# Substitutions in a nanobody designed against a Streptomycetaceae LuxR C-terminal-related transcriptional regulator

Target: MTHDHLDRLRIAADRTKGLSRRRAEVLDLIGKDFSNQEIAALLQIEERTVKAHTAALFEQLGVGSRIQLAQAALLCRLEDCT

Starting nanobody, numbered sequentially along its chain: QVQLQESGGGLVQAGSSLRLACAATGSVSGLSAMGWYRQAPGKQRGMVAIINNKDMTHYADSVKGRFTISRDNAKNTVYLQMNSLKPEDTATYYCHAVRLTPLYGGSILDQYWGQGTQVTVSS

Folding the sequences together gives this model.
């Protein structure tokens, strides 16, 4: 993991503080390795709505992949950035 | 603590049907979703079907139109009706249950897995 990569993840984790409740819930479940269909079932929303939240998460957290979303969610949980 | 017990697996010929059952016991109040996952040798475990506590269902593309998940709330049991079985459906099928407790700043997730039941579909 490069220095630049870790810095971007820490910035993303800090930005989680500005997320809406629903987007924070989606991010949390991405960090727990659930698929969009599984998240849709758990949150009782449509899969297309989960996809829209995921797209917004990429933009709002400044990351480019689902793996990076999961890493940001884990880092936030380990650093207690609630 | 939740215990999951699968039943109904077996060896069948292609085109046949099977019905899997998963009985949940223990502290089953408040389960958010139950479902079926499968894993064939050398493959990753993958979702097959999920049903939540509002009876919303989700299916893997490979099983849509052939498999149906249903729930009997009185027995805390979910079923997977598997029709038109194909050799590629051969796998160990696992029951899965989830309790999701929403909280500020995250959620508490409890996951439970069964021991698995083998389904083998011969050509």
């Amino acid at each position: 993991m490069t220095h630049d990569h870790l810095d971007r993840l820490r910035i993303a984790a800090d930005r989680t503080k500005g997320l809406s409740r629903r987007r924070a819930e989606v991010l949390d479940l991405i960090g727990k390795d659930f698929s969009n269909q599984e998240i849709a079932a758990l949150l009782q929303i449509e899969e297309r709505t989960v996809k829209a939240h995921t797209a917004a998460l990429f933009e709002q957290l400044g990351v480019g992949s689902r793996i990076q979303l999961a890493q940001a969610a884990l880092l936030c949980r380990l650093e207690d950035c609630t | 603590q939740v215990q999951l017990q699968e039943s109904g697996g077996g060896l069948v010929q292609a085109g046949s049907s099977l019905r899997l059952a998963c009985a949940a016991t223990g502290s089953v109040s408040g389960l958010s979703a139950m479902g079926w996952y499968r894993q064939a040798p050398g493959k990753q475990r993958g979702m097959v079907a999920i049903i939540n506590n509002k009876d919303m269902t989700h299916y893997a593309d490979s099983v849509k139109g052939r498999f149906t998940i249903s729930r009997d709330n009185a027995k805390n049991t979910v079923y997977l009706q598997m029709n038109s079985l194909k050799p590629e459906d051969t796998a160990t099928y696992y029951c899965h249950a989830v309790r999701l407790t929403p909280l500020y700043g995250g959620s508490i997730l409890d996951q439970y897995w069964g021991q698995g039941t083998q389904v083998t579909v011969s050509s």

All structures here are computed, and every reported effect comes from a model's assessment of the interface rather than from measurement.

## CDR2 and the backbone of target A41

The first design changes N to W at position 52, in CDR2, and Q to L at position 111, in CDR3. N52 hydrogen bonds to the backbone of target A41, while Q111 grazes target F34. Incorporating the pair is predicted to reduce affinity. No reliable pose emerges, and the two effects cannot be separated, so the starting sequence remains the working design.

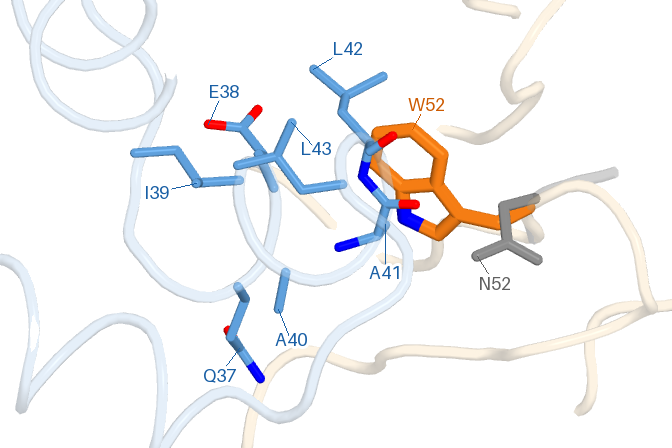
N to W at position 52, overlaid on the earlier pose near target Q37 to L43, with the old side chain gray, the new one orange and the target blue. Here and below, any dashes link polar atoms that lie close in one sampled model; the discussion ignores those that don't recur across predictions.

The next design changes only N to V at position 52, the partner of target A41. This substitution weakens the predicted interaction, again leaves the pose uncertain, and is dropped. Neither valine nor tryptophan reproduces asparagine's amide, which suggests that its hydrogen bond helps to seat the loop.

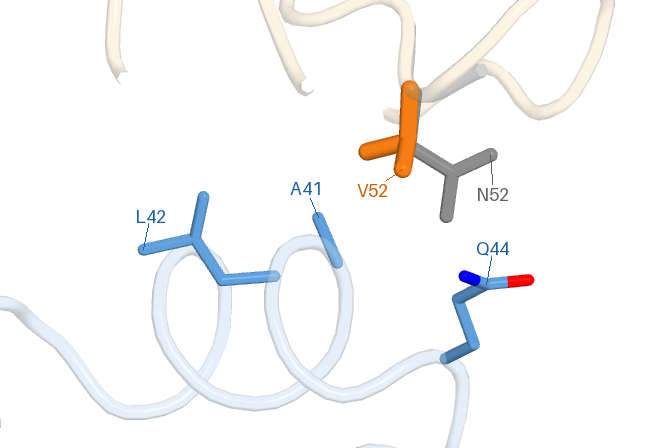
N to V at position 52, with target A41, L42 and Q44.

## CDR1 and CDR3 along the target's flank

Two substitutions come together: S to A at position 32, in CDR1, and L to M at position 100, in CDR3. S32 brushes target L42, and L100 brushes target L29, L42 and L43. As far as predicted binding goes, the pair is neutral and is not kept. Both new residues only skim L42, probably too lightly to matter, although binder H58 picks up contact with target A40.

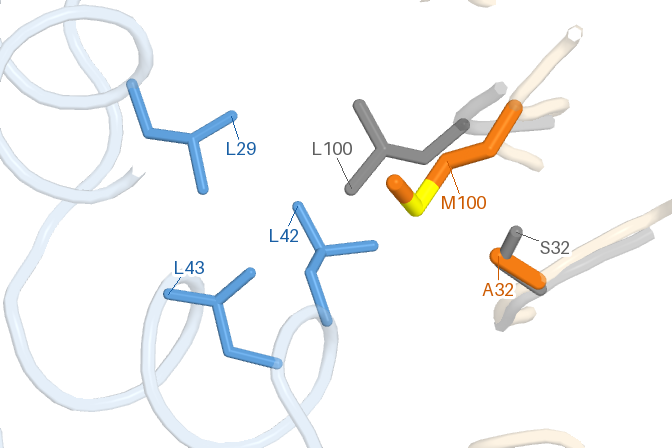
S to A at position 32 and L to M at position 100, with target L29, L42 and L43.

Further along CDR3, the substitution is G to Y at position 105, where glycine lightly touches target T82. When it is introduced, the modelled complex is much tighter, and this becomes the working design. Y105 itself only grazes target C76. Elsewhere, binder S107 gains a hydrogen bond to target K32, and binder K54 loses one to target Q44. The tyrosine's own contacts do not explain so large a gain; replacing a flexible glycine may favor a better loop conformation.

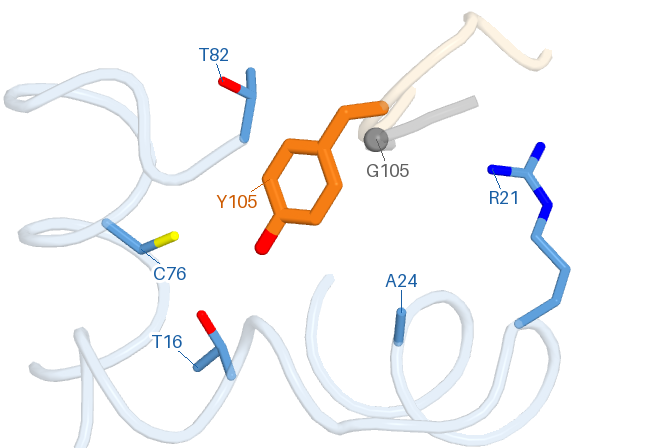
G to Y at position 105, with target T16, R21, A24, C76 and T82.

## CDR2 along target Q37 to Q44

Binder Y59 hydrogen bonds through its backbone to target Q37. Incorporating Y to K at position 59 is not expected to alter affinity, and tyrosine stays. The bond persists, as is reasonable for one that does not use the side chain.

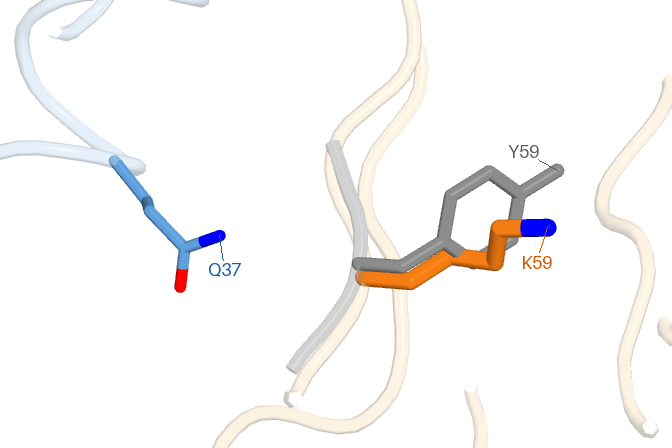
Y to K at position 59, with target Q37.

Its neighbor H58 rests against target A40 and A41 in the working design. The substitution H to F at position 58 strengthens the predicted interaction and is carried forward. F58 covers the same alanines, and binder I50 gains contact with target E38. A nonpolar ring probably suits these methyl groups better than a polar imidazole does.

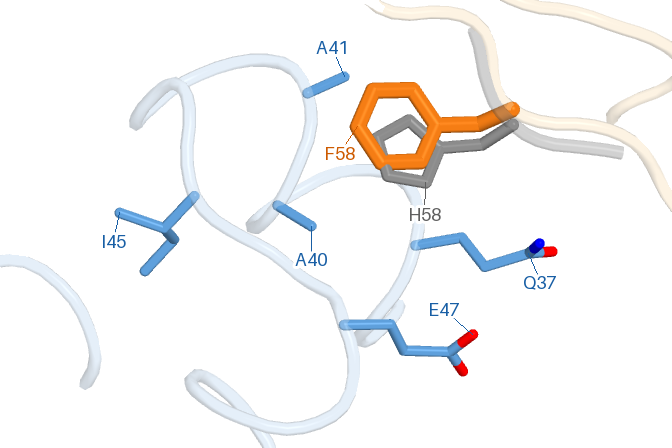
H to F at position 58, with target Q37, A40, A41, I45 and E47.

Binder K54 lies against target Q44. For predicted binding, K to V at position 54 is neutral, and it is not adopted. Valine keeps the contact, suggesting that lysine's charge contributes little.

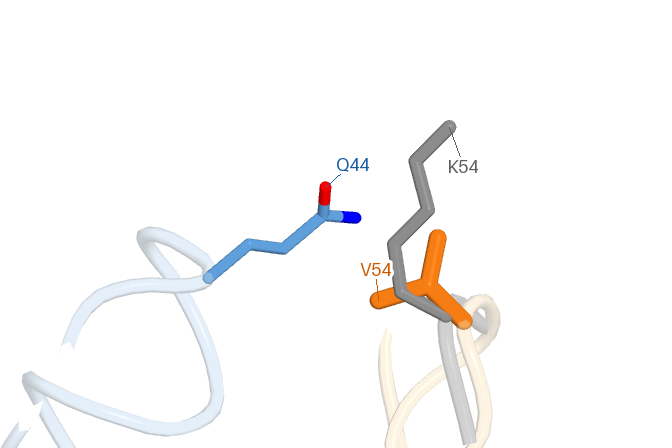
K to V at position 54, with target Q44.

## CDR3 from target E25 to F34

Binder L109 packs against target K32 and F34. When L to F at position 109 is introduced, the modelled complex is much weaker, so leucine stays. F109 touches the same two residues, but binder L100 loses contact with target L29, Y105 loses the contact it makes with target T82 in the working design, and S107 loses a hydrogen bond to target K32. The larger ring seems to push the rest of the loop out of place.

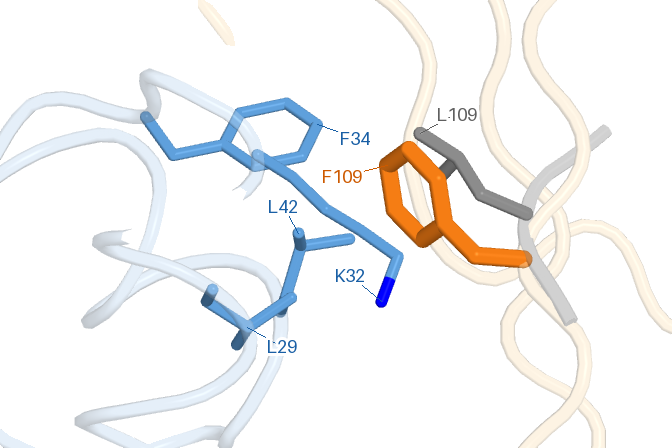
L to F at position 109, with target L29, K32, F34 and L42.

The following design combines L to V at position 109 with P to L at position 102, where proline only just reaches target R21. Incorporating both is predicted to boost affinity, and both enter the working design. L102 packs against target E25 and L43, while V109 keeps F34 and gives up K32. Binder L100 trades target L29 for L42, and binder Q111 settles against target F34. Leucine may add buried surface and valine may ease crowding, but neither can be credited alone.

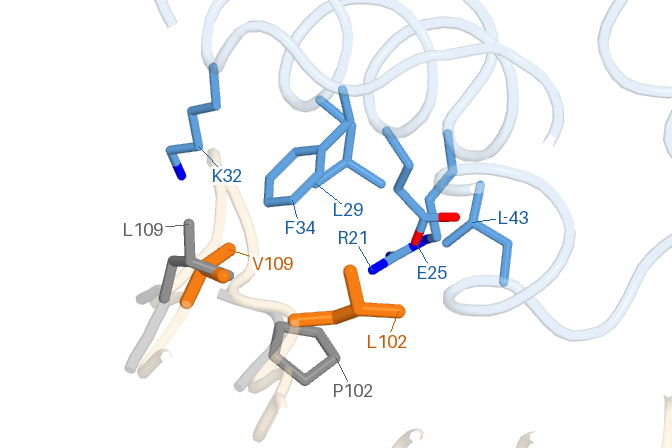
P to L at position 102 and L to V at position 109, with target R21, E25, L29, K32, F34 and L43.

## The side chains and backbone of CDR2

Binder K54 still contacts target Q44. The substitution K to R at position 54 leaves the predicted interaction essentially alone and is set aside. Arginine makes the same contact as lysine and valine, so the position appears tolerant of both size and charge.

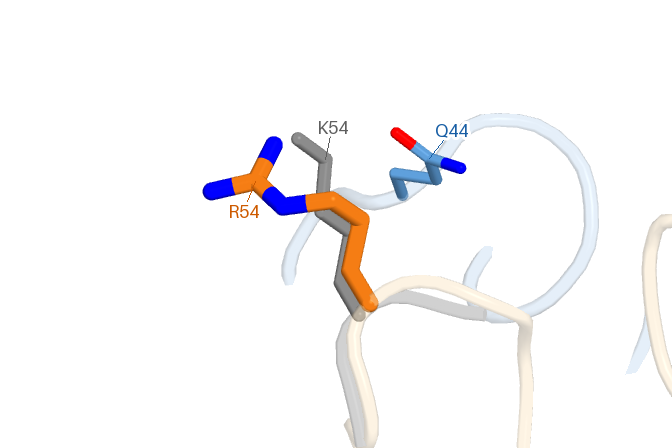
K to R at position 54, with target Q44.

Binder F58 covers target A40 and A41. As far as modelled binding goes, F to Y at position 58 is neutral, and phenylalanine is retained. Y58 keeps the packing and adds hydrogen bonds to the backbone of target A40 and I45. These may only repay the cost of taking the hydroxyl out of water, leaving the six-membered ring as the useful feature.

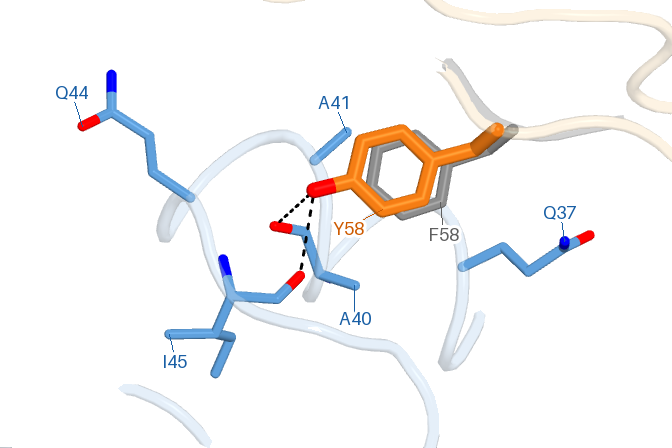
F to Y at position 58, with target Q37, A40, A41, Q44 and I45.

Next comes Y to I at position 59, whose backbone bonds to target Q37. The predicted complex is about as tight as before, and the working design stands. The bond survives a branched, nonpolar side chain.

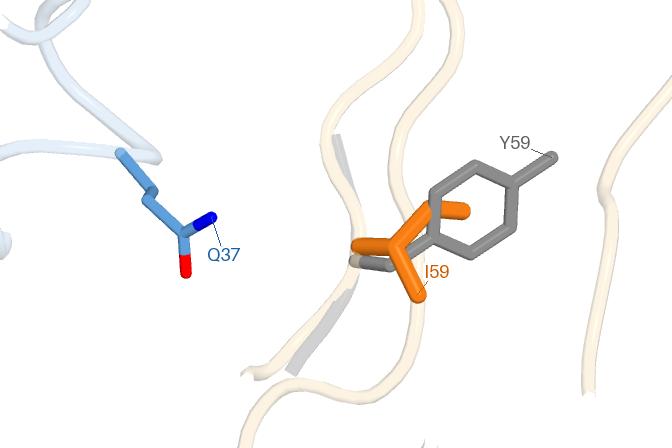
Y to I at position 59, with target Q37.

Another design places Y to V at position 59, at the same link to target Q37. Incorporating it is not expected to alter affinity, and it is not kept. Tyrosine, lysine, isoleucine and valine all make the bond, so the main chain appears to do the work.

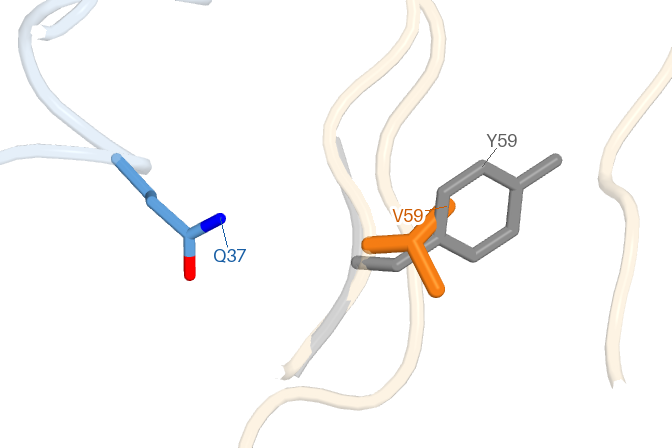
Y to V at position 59, with target Q37.

## The middle of CDR3

This design pairs L to F at position 102 with S to P at position 107. L102 packs against target E25 and L43. S107 hydrogen bonds to target D28 and K32, and also bonds to K32 through its backbone. The pair weakens the predicted interaction and is discarded. F102 keeps leucine's partners, while P107 rests on D28 and retains only the backbone bond. Losing the serine hydroxyl is a plausible cause, though the larger ring or proline's rigidity could contribute.

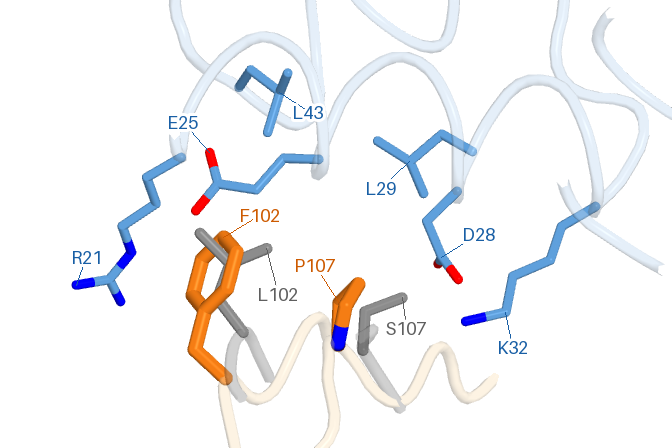
L to F at position 102 and S to P at position 107, with target R21, E25, D28, L29, K32 and L43.

The substitution L to M at position 100 now appears alone, at a site that contacts target L42. For predicted binding it is neutral, and leucine remains. M100 reaches target L29 as well as L42, but the two similarly sized, nonpolar side chains seem interchangeable.

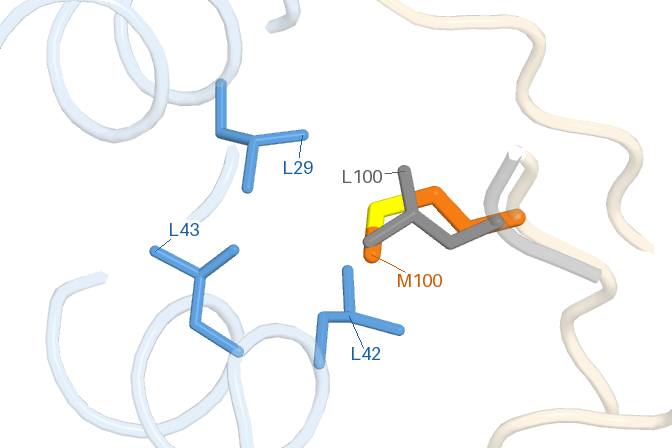
L to M at position 100, with target L29, L42 and L43.

Binder Y105 lies against target T82. When Y to W at position 105 is introduced, the modelled complex is no different to speak of, and tyrosine is kept. W105 has the same partner, suggesting that either aromatic ring serves and extra size adds little.

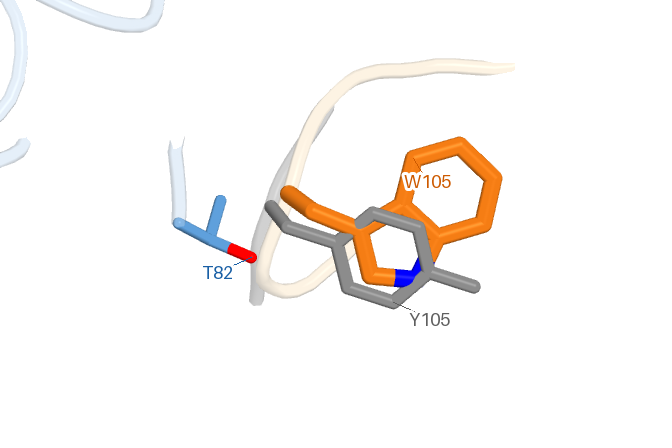
Y to W at position 105, with target T82.

## What the target favors

The best design carries H to F at position 58, P to L at position 102, G to Y at position 105 and L to V at position 109. Its interface is modelled with confidence, and it is predicted to bind far better than the starting nanobody.

Its sequence is: QVQLQESGGGLVQAGSSLRLACAATGSVSGLSAMGWYRQAPGKQRGMVAIINNKDMTFYADSVKGRFTISRDNAKNTVYLQMNSLKPEDTATYYCHAVRLTLLYYGSIVDQYWGQGTQVTVSS

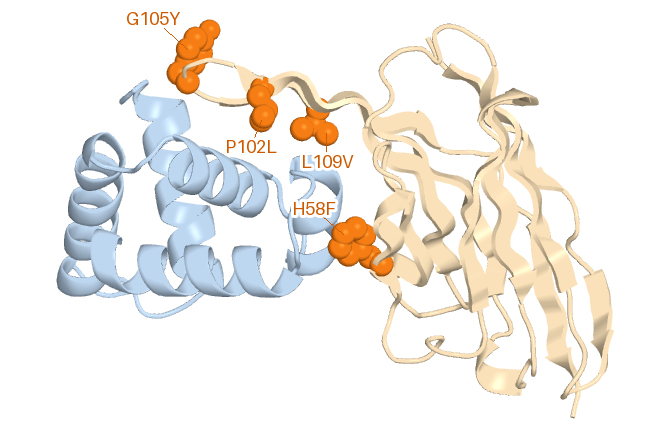
The whole complex, with the target pale blue, the binder pale orange and the side chains that differ from the start as orange spheres.

In CDR2, the predictions favor N52 for its hydrogen bond to the backbone of target A41, and phenylalanine or tyrosine at position 58 over target A40 and A41. Positions 54 and 59 accept varied side chains. Binder Y37 and N53 hydrogen bond to target E38 and Q44, respectively, and M47, I50, M56 and V98 add packing, but none of these is varied here.

In CDR3, they favor tyrosine or tryptophan over glycine at position 105, and accept leucine or methionine at position 100 against target L42. With less certainty, because the evidence comes from paired substitutions, they favor leucine at position 102 against target E25 and L43, serine at position 107 for target D28 and K32, and a compact aliphatic residue at position 109 beside target F34.

The predictions argue against replacing N52 with a nonpolar residue, against combining F102 with P107, and most strongly against the bulk of phenylalanine at position 109.